Reshaping a nanobody against Veg protein

How can a binder grip a surface where greasy side chains lie among charges of both signs? The chosen site on Veg protein from Lactobacillales poses this problem. Its strands offer leucine, isoleucine and valine to cover, but also arginines and acids that are costly to take out of water without a partner.

Target sequence: MASNIRAIKQVLDQYLGKTLKVTAELGRNRVRESNGVLCETYPSVFIIELGNESSIDRISYSYTDILTKEIVLSYEDEELSF

Starting nanobody: QVQLQESGGGLVQAGGSLRLSCAASGRTVSDLDMGWFRKAPGKEREFVAAIDKHLDTIYYADSVKGRFAFSRDNAKNTVYLQMNSLKPEDTAVYYCVAAKFGIIGSSSEEYYDYWGQGTQVTVSS

Predicted starting complex, target first:
Amino acid sequence: MASNIRAIKQVLDQYLGKTLKVTAELGRNRVRESNGVLCETYPSVFIIELGNESSIDRISYSYTDILTKEIVLSYEDEELSF
Amino acid sequence: QVQLQESGGGLVQAGGSLRLSCAASGRTVSDLDMGWFRKAPGKEREFVAAIDKHLDTIYYADSVKGRFAFSRDNAKNTVYLQMNSLKPEDTAVYYCVAAKFGIIGSSSEEYYDYWGQGTQVTVSS
């Protein structure tokens, strides 16, 4: 179990360029699932690039969002362990 | 639980100015991507401006660049849209919007999680 941001980043570095599913808790029993490519990992945030036919959207998430369970990451239908 | 309340709309002559305000509650505005959309009659909702909380970068739609200015007052937990050199085509209901996670370079309304009730801006010729 990862206890800090640096450890989470180290795991995510292995997934650069891969498609991840981000499950995001929005409150009031709302959840948003997004699939995108992990394109960048900065010291405190990482960037998921969402593609579609008309535009490419990028979303930044913090590693803290993983620690607080505000987001959950999956690769090929397997939840990532940190 | 984020709630957004817009104010400052009204009737103004072309070439005039208005300042819209959006007071947020439930979460600090610095922890949100705050922004503005507008809806004119017979048109789809249109992105106007937003800030990415992680990069502190402000994005504007091309149609408003140079005329509108976005700002944030953390002490009042409020964001503003200063609208100058207003044109009749700026007539719309303006919605304050917020996203829980950073949205980089995106103008897609589906990524904004919270929406205000809207405030009417009418620009007469």

All structures and outcomes here are computed, and none is measured. Residues are numbered sequentially along each chain, without an antibody numbering scheme. Every swap is in the nanobody, and each variant is compared with the working design, the best so far.

1. Do D52->I, F101->H and Y111->I together improve recognition of the target? D52 in CDR2 grazes target S60. In CDR3, F101 rests on target A24, Y61, D65 and I71, and Y111 on target L50, D57 and I59. No, predicted recognition worsens, and the model cannot place the nanobody reliably. Shrinking two aromatic side chains may remove too much nonpolar cover, though no swap is isolated.

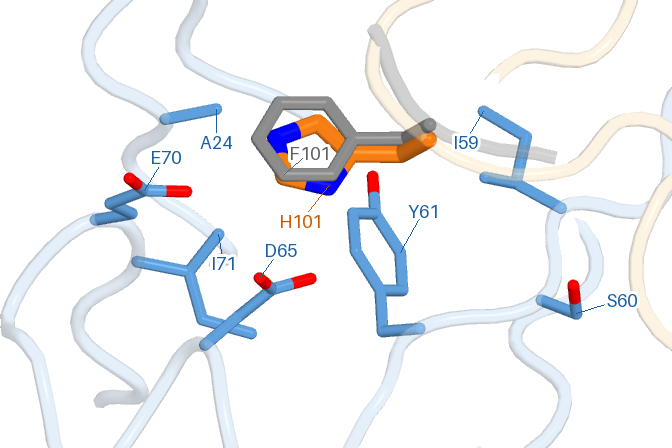
F101->H near target A24, Y61, D65 and I71, with the old side chain gray, the new one orange and target residues blue. Dashes in these pictures mark polar contacts in a single prediction; the text goes by what most predictions agree on, which may be fewer bonds.

2. What is the binding consequence of F101->Y, which adds a hydroxyl to the ring lying against target A24, Y61, D65 and I71? None, by prediction. Tyrosine keeps those neighbors and hydrogen bonds to the backbone of target E25 and E70. Nanobody Q1 and Y114 lose their contacts, however, which may offset the gain.

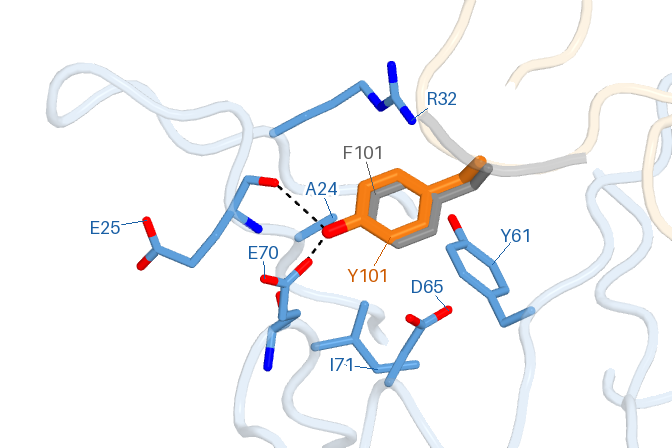
F101->Y with target A24, E25, Y61, D65, E70 and I71.

3. Does E110->Y weaken or strengthen binding, given that this CDR3 glutamate sits near the like charge of target D57? Neither; predicted binding is steady. The tyrosine leans on target R32 instead. Removing the repulsion brings no clear benefit, suggesting that it costs little.

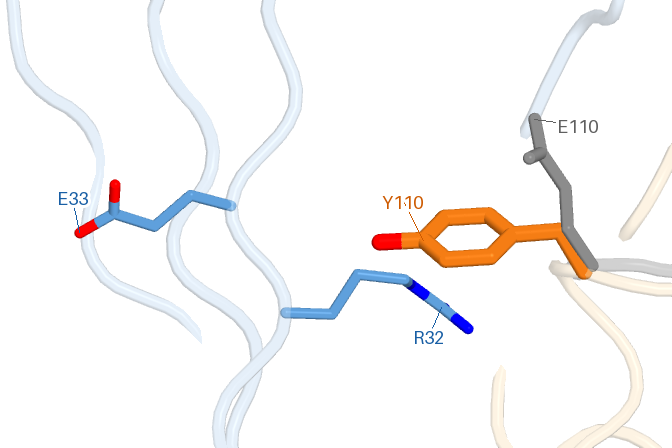
E110->Y beside target R32 and E33.

4. Is recognition improved by G102->N, Y111->P and Y114->S, all in CDR3? G102 makes a backbone hydrogen bond with target S60, Y111 covers target L50, D57 and I59, and Y114 bonds to the backbone of target L26. No, it is predicted to worsen, with no dependable binding geometry. Proline could distort the loop and asparagine could crowd the backbone pairing, but their effects cannot be separated.

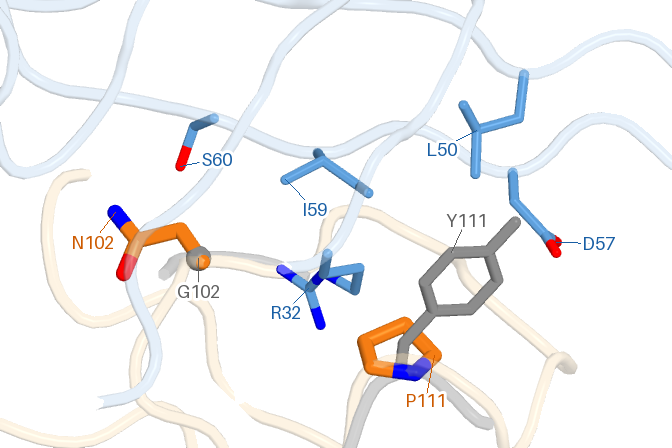
Y111->P and G102->N with target R32, L50, D57, I59 and S60.

5. What verdict describes binding after F101->T, I104->E and D113->L? In CDR3, F101 fills the patch around target Y61 and I71, and I104 lies on target I47, R58 and S60 while pairing with the R58 backbone. D113 touches target L26 and forms a salt bridge with target R32. Decline is the prediction, and the complex becomes uncertain. Losing nonpolar bulk and a charge pair together is a plausible cause.

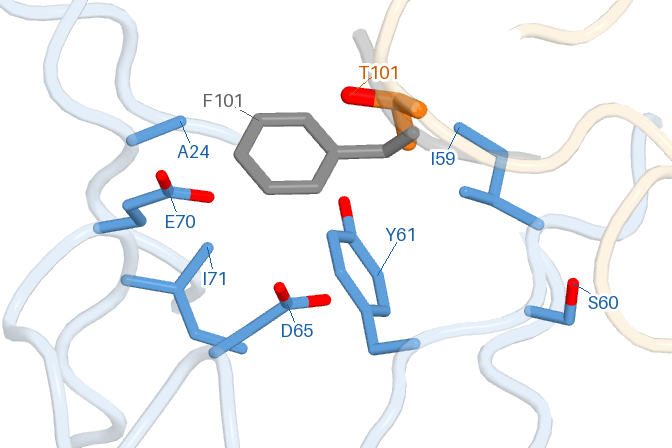
F101->T near target A24, Y61, D65 and I71.

6. Does S106->N weaken or strengthen binding, when this CDR3 serine touches and hydrogen bonds to target D57? Neither, in the model. Asparagine finds no lasting partner, and nanobody Q1 and Y114 also let go. The serine's hydrogen bond seems dispensable, perhaps because water can replace it.

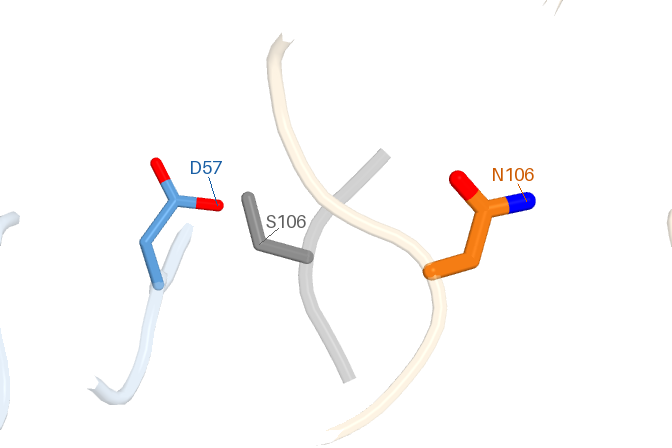
S106->N beside target D57.

7. Does H54->K improve recognition? This CDR2 histidine sits against target V45, S60 and Y61 and hydrogen bonds to S60. No; predicted recognition is essentially unaffected. Lysine still reaches V45 and S60 but gives up Y61 and the hydrogen bond. Its long carbon chain may be an adequate substitute for the ring.

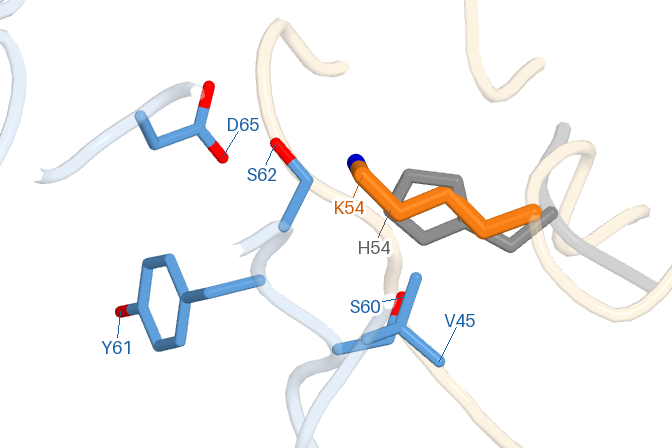
H54->K with target V45, S60, Y61, S62 and D65.

8. How does binding respond to F101->Y, G102->V and D113->E? F101 lies in the patch around target Y61, G102 pairs with the backbone of target S60, and D113 bridges to target R32. Decline, according to the model, which settles on no clear arrangement. Tyrosine alone is tolerated, so suspicion falls on the branched valine, the longer acid, or both.

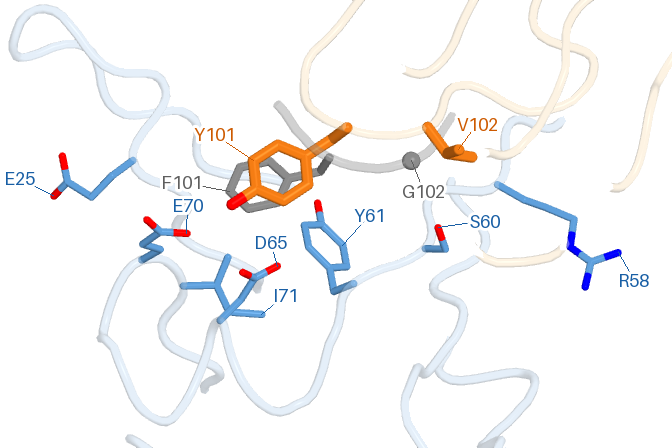
F101->Y and G102->V with target E25, R58, S60, Y61, D65, E70 and I71.

9. Does D113->Y weaken or strengthen binding, replacing the acid that touches target L26 and pairs with target R32? It weakens predicted binding, and no trustworthy complex emerges. This single swap shows that the position matters. The likely cause is the lost salt bridge, the ring's bulk, or both.

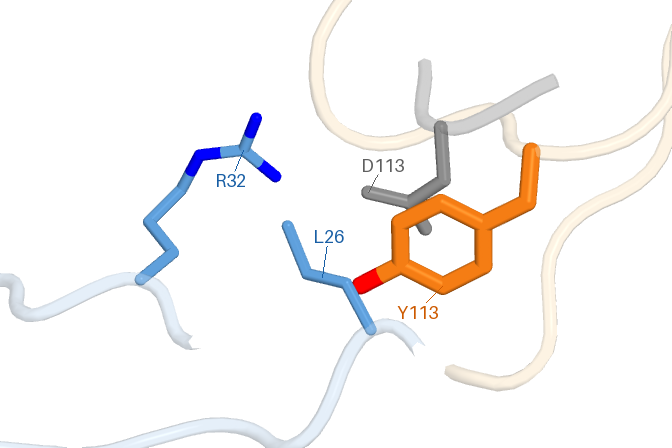
D113->Y beside target L26 and R32.

10. Do F101->Y, I103->V and S106->G improve recognition? In CDR3, F101 occupies the patch around target Y61, I103 brushes target R58, and S106 hydrogen bonds to target D57. Yes, predicted recognition improves, and this becomes the working design. Y101 adds target L26 to its neighbors and bonds to the backbone of target E25. V103 lightly meets target R58 and I59, while G106 skims target I56 and D57. Since tyrosine alone is neutral, the smaller residues probably contribute, perhaps by letting the loop settle.

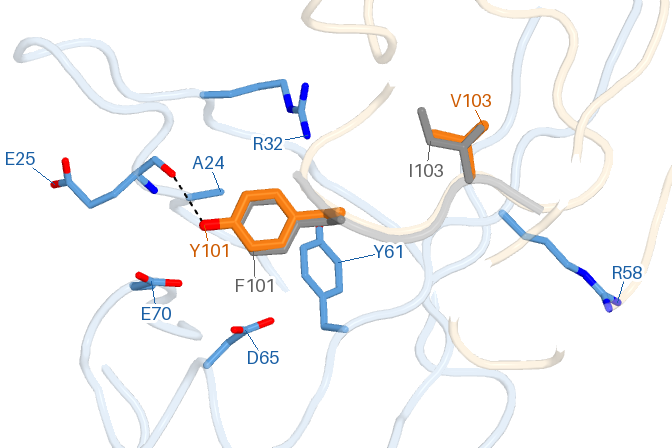
F101->Y and I103->V with target A24, E25, R32, R58, Y61, D65 and E70.

11. What, follows for binding from I104->E, where isoleucine covers target I47, R58 and S60 and pairs with the R58 backbone? Decline, as computed. Glutamate keeps the backbone bond and gains a salt bridge with R58, but leaves I47 and S60, and nanobody D52 loses a hydrogen bond to target S60. Nonpolar cover appears to be worth more here than a charge pair.

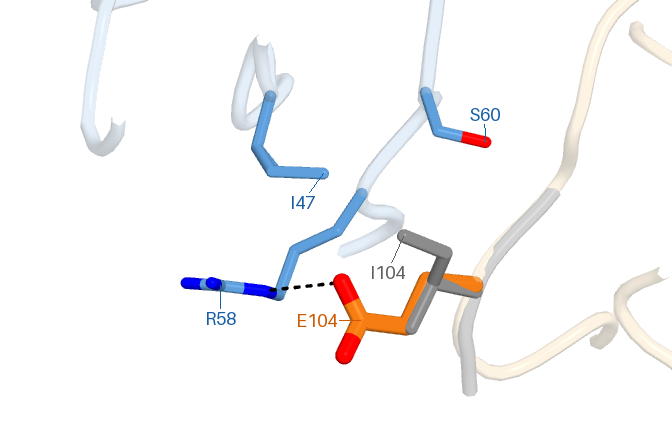
I104->E with target I47, R58 and S60.

12. Do D31->T, K53->L and Y111->L weaken or strengthen binding? D31 in CDR1 and K53 in CDR2 have no stable target partner, while Y111 now lies against target R32, L50 and I59. Neither; the prediction holds steady. T31 and L53 stay out of the interface, and L111 meets target D57 and I59. Leucine may preserve enough greasy contact to stand in for the ring, at least in this combination.

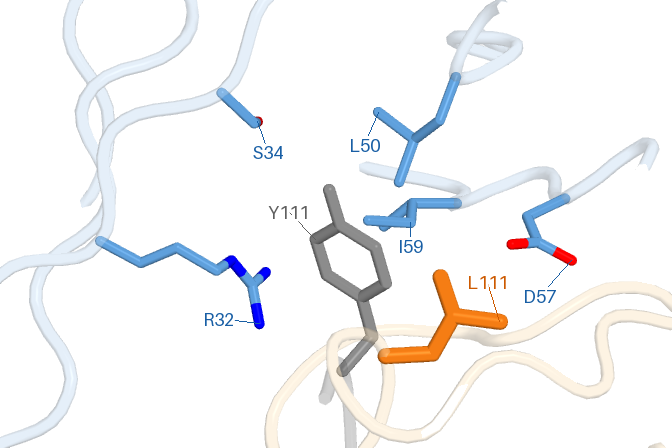
Y111->L with target R32, S34, L50, D57 and I59.

13. Does Y111->K improve recognition, putting a charge where the ring contacts target R32, L50 and I59? No, modelled recognition worsens, and the nanobody's placement becomes unreliable. Lysine probably suits this spot poorly because it brings a positive charge to a nonpolar patch beside an arginine.

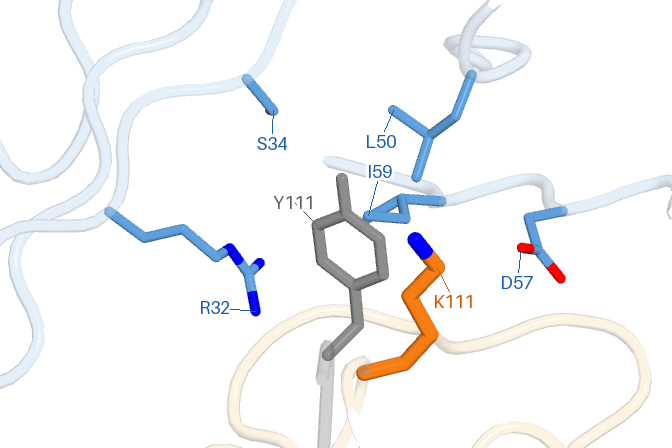
Y111->K with target R32, S34, L50, D57 and I59.

14. Which word sums up binding with H54->F, Y101->W and Y111->F? H54 contacts target V45, S60 and Y61, bonding to S60. Y101 fills its patch and bonds to the backbone of target E25, and Y111 covers target R32, L50 and I59. Decline is predicted. F54 retains only V45, W101 trades the E25 bond for one to target D65, and F111 adds target S34. Nanobody D52 and I104 also lose contact with target S60. Loosening around S60 may explain the drop, but no single swap can be blamed.

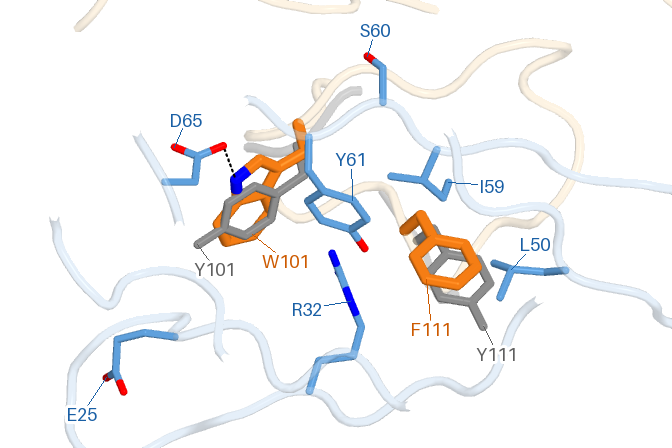
Y101->W and Y111->F with target E25, R32, L50, I59, S60, Y61 and D65.

15. Do D33->T and E110->D weaken or strengthen binding? D33 in CDR1 has no consistent target contact, and E110 only grazes target R32. They strengthen predicted binding, and both join the working design. T33 remains away from the target and D110 still just brushes R32, so the contacts do not explain the gain.

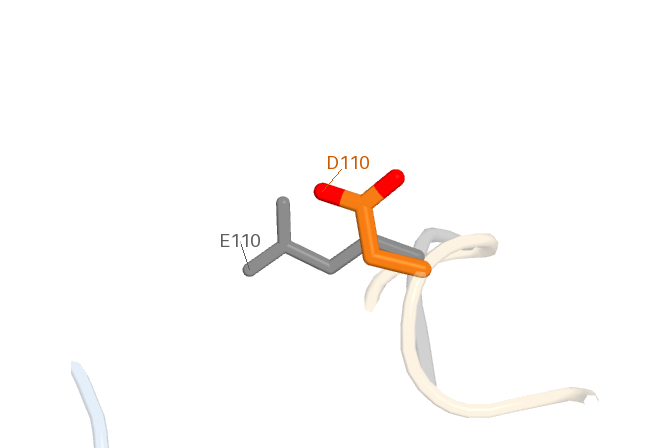
E110->D, with no target residue close enough to be drawn.

16. Does K100->Y improve recognition? This CDR3 lysine hydrogen bonds to the backbone of target E25 and forms a salt bridge with target E70. No, computed recognition worsens. Tyrosine rests on target L26 and makes neither interaction, although nanobody Q1 gains a hydrogen bond to target R28. The lysine's charged tip seems the better match for this acidic corner.

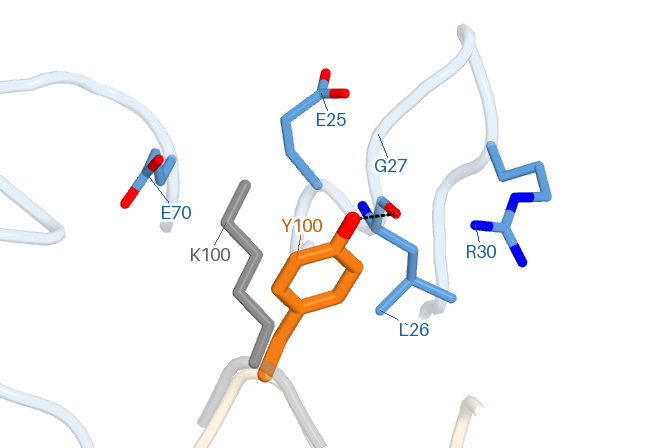
K100->Y with target E25, L26, G27, R30 and E70.

17. What happens to binding with G102->Q and I104->Y? These residues pair with the backbone of target S60 and R58 respectively, and I104 also covers target I47. Decline. The predicted drop is large, and no credible complex remains. Bigger side chains may prevent the two backbones from lying together, though either swap could be responsible.

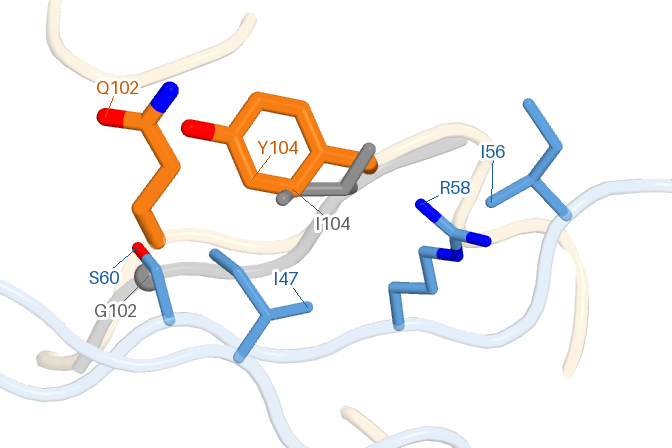
I104->Y and G102->Q with target I47, I56, R58 and S60.

18. Does S108->G weaken or strengthen binding, given that this CDR3 serine's backbone hydrogen bonds to target D57? It strengthens predicted binding, and the swap is kept. Glycine loses that bond and only skims D57, so the contacts do not account for the improvement. Its backbone freedom may let the loop turn with less strain.

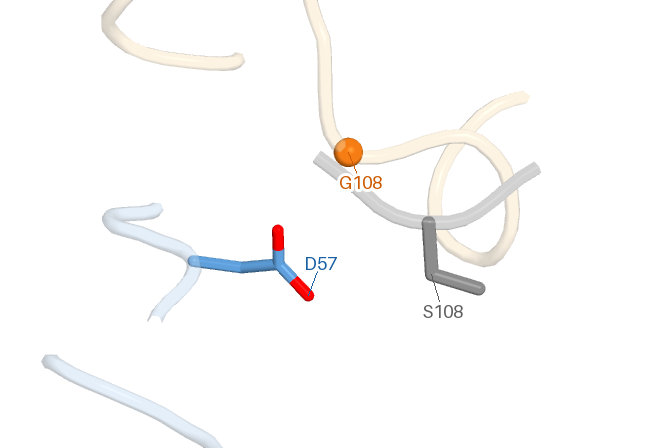
S108->G beside target D57.

Which design comes out best? It is the last variant, which carries D33->T, F101->Y, I103->V, S106->G, S108->G and E110->D. It is predicted to bind far better than the starting nanobody, and its interface is modelled with confidence.

Final nanobody: QVQLQESGGGLVQAGGSLRLSCAASGRTVSDLTMGWFRKAPGKEREFVAAIDKHLDTIYYADSVKGRFAFSRDNAKNTVYLQMNSLKPEDTAVYYCVAAKYGVIGGSGEDYYDYWGQGTQVTVSS

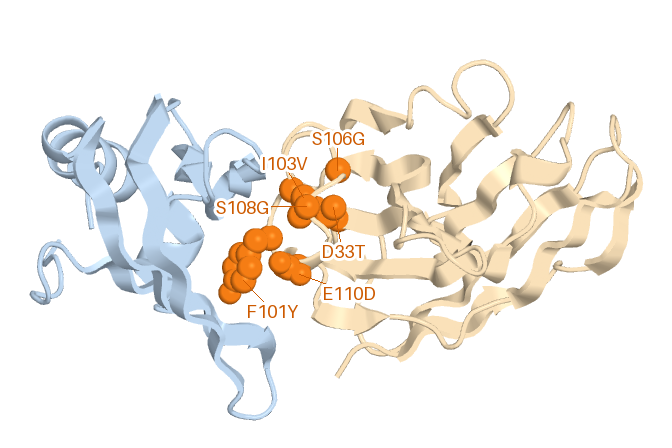
The whole final complex, with the target pale blue, the nanobody pale orange and side chains that differ from the start as orange spheres.

What does this target want from a binder? The predictions favor a CDR3 that pairs its backbone with target R58 and S60, using glycine at 102 and nonpolar isoleucine at 104. They favor phenylalanine or tyrosine at 101, against target A24, Y61, D65 and I71, and tyrosine or possibly leucine at 111, over target I59. Charges belong where they have established partners: K100 with target E70, and D113 with target R32. H54 supports the interface from CDR2, though lysine also serves. Small residues at 103, 106 and 108 accompany the gains, with only the glycine at 108 tested alone.

The predictions argue against glutamate at 104, lysine at 111 and tyrosine in place of K100 or D113. Every variant that enlarges G102 also fares worse, though always alongside other swaps. Hydrogen bonds to target D57 appear expendable, and a new salt bridge is not expected to repay the loss of nonpolar cover over target I47.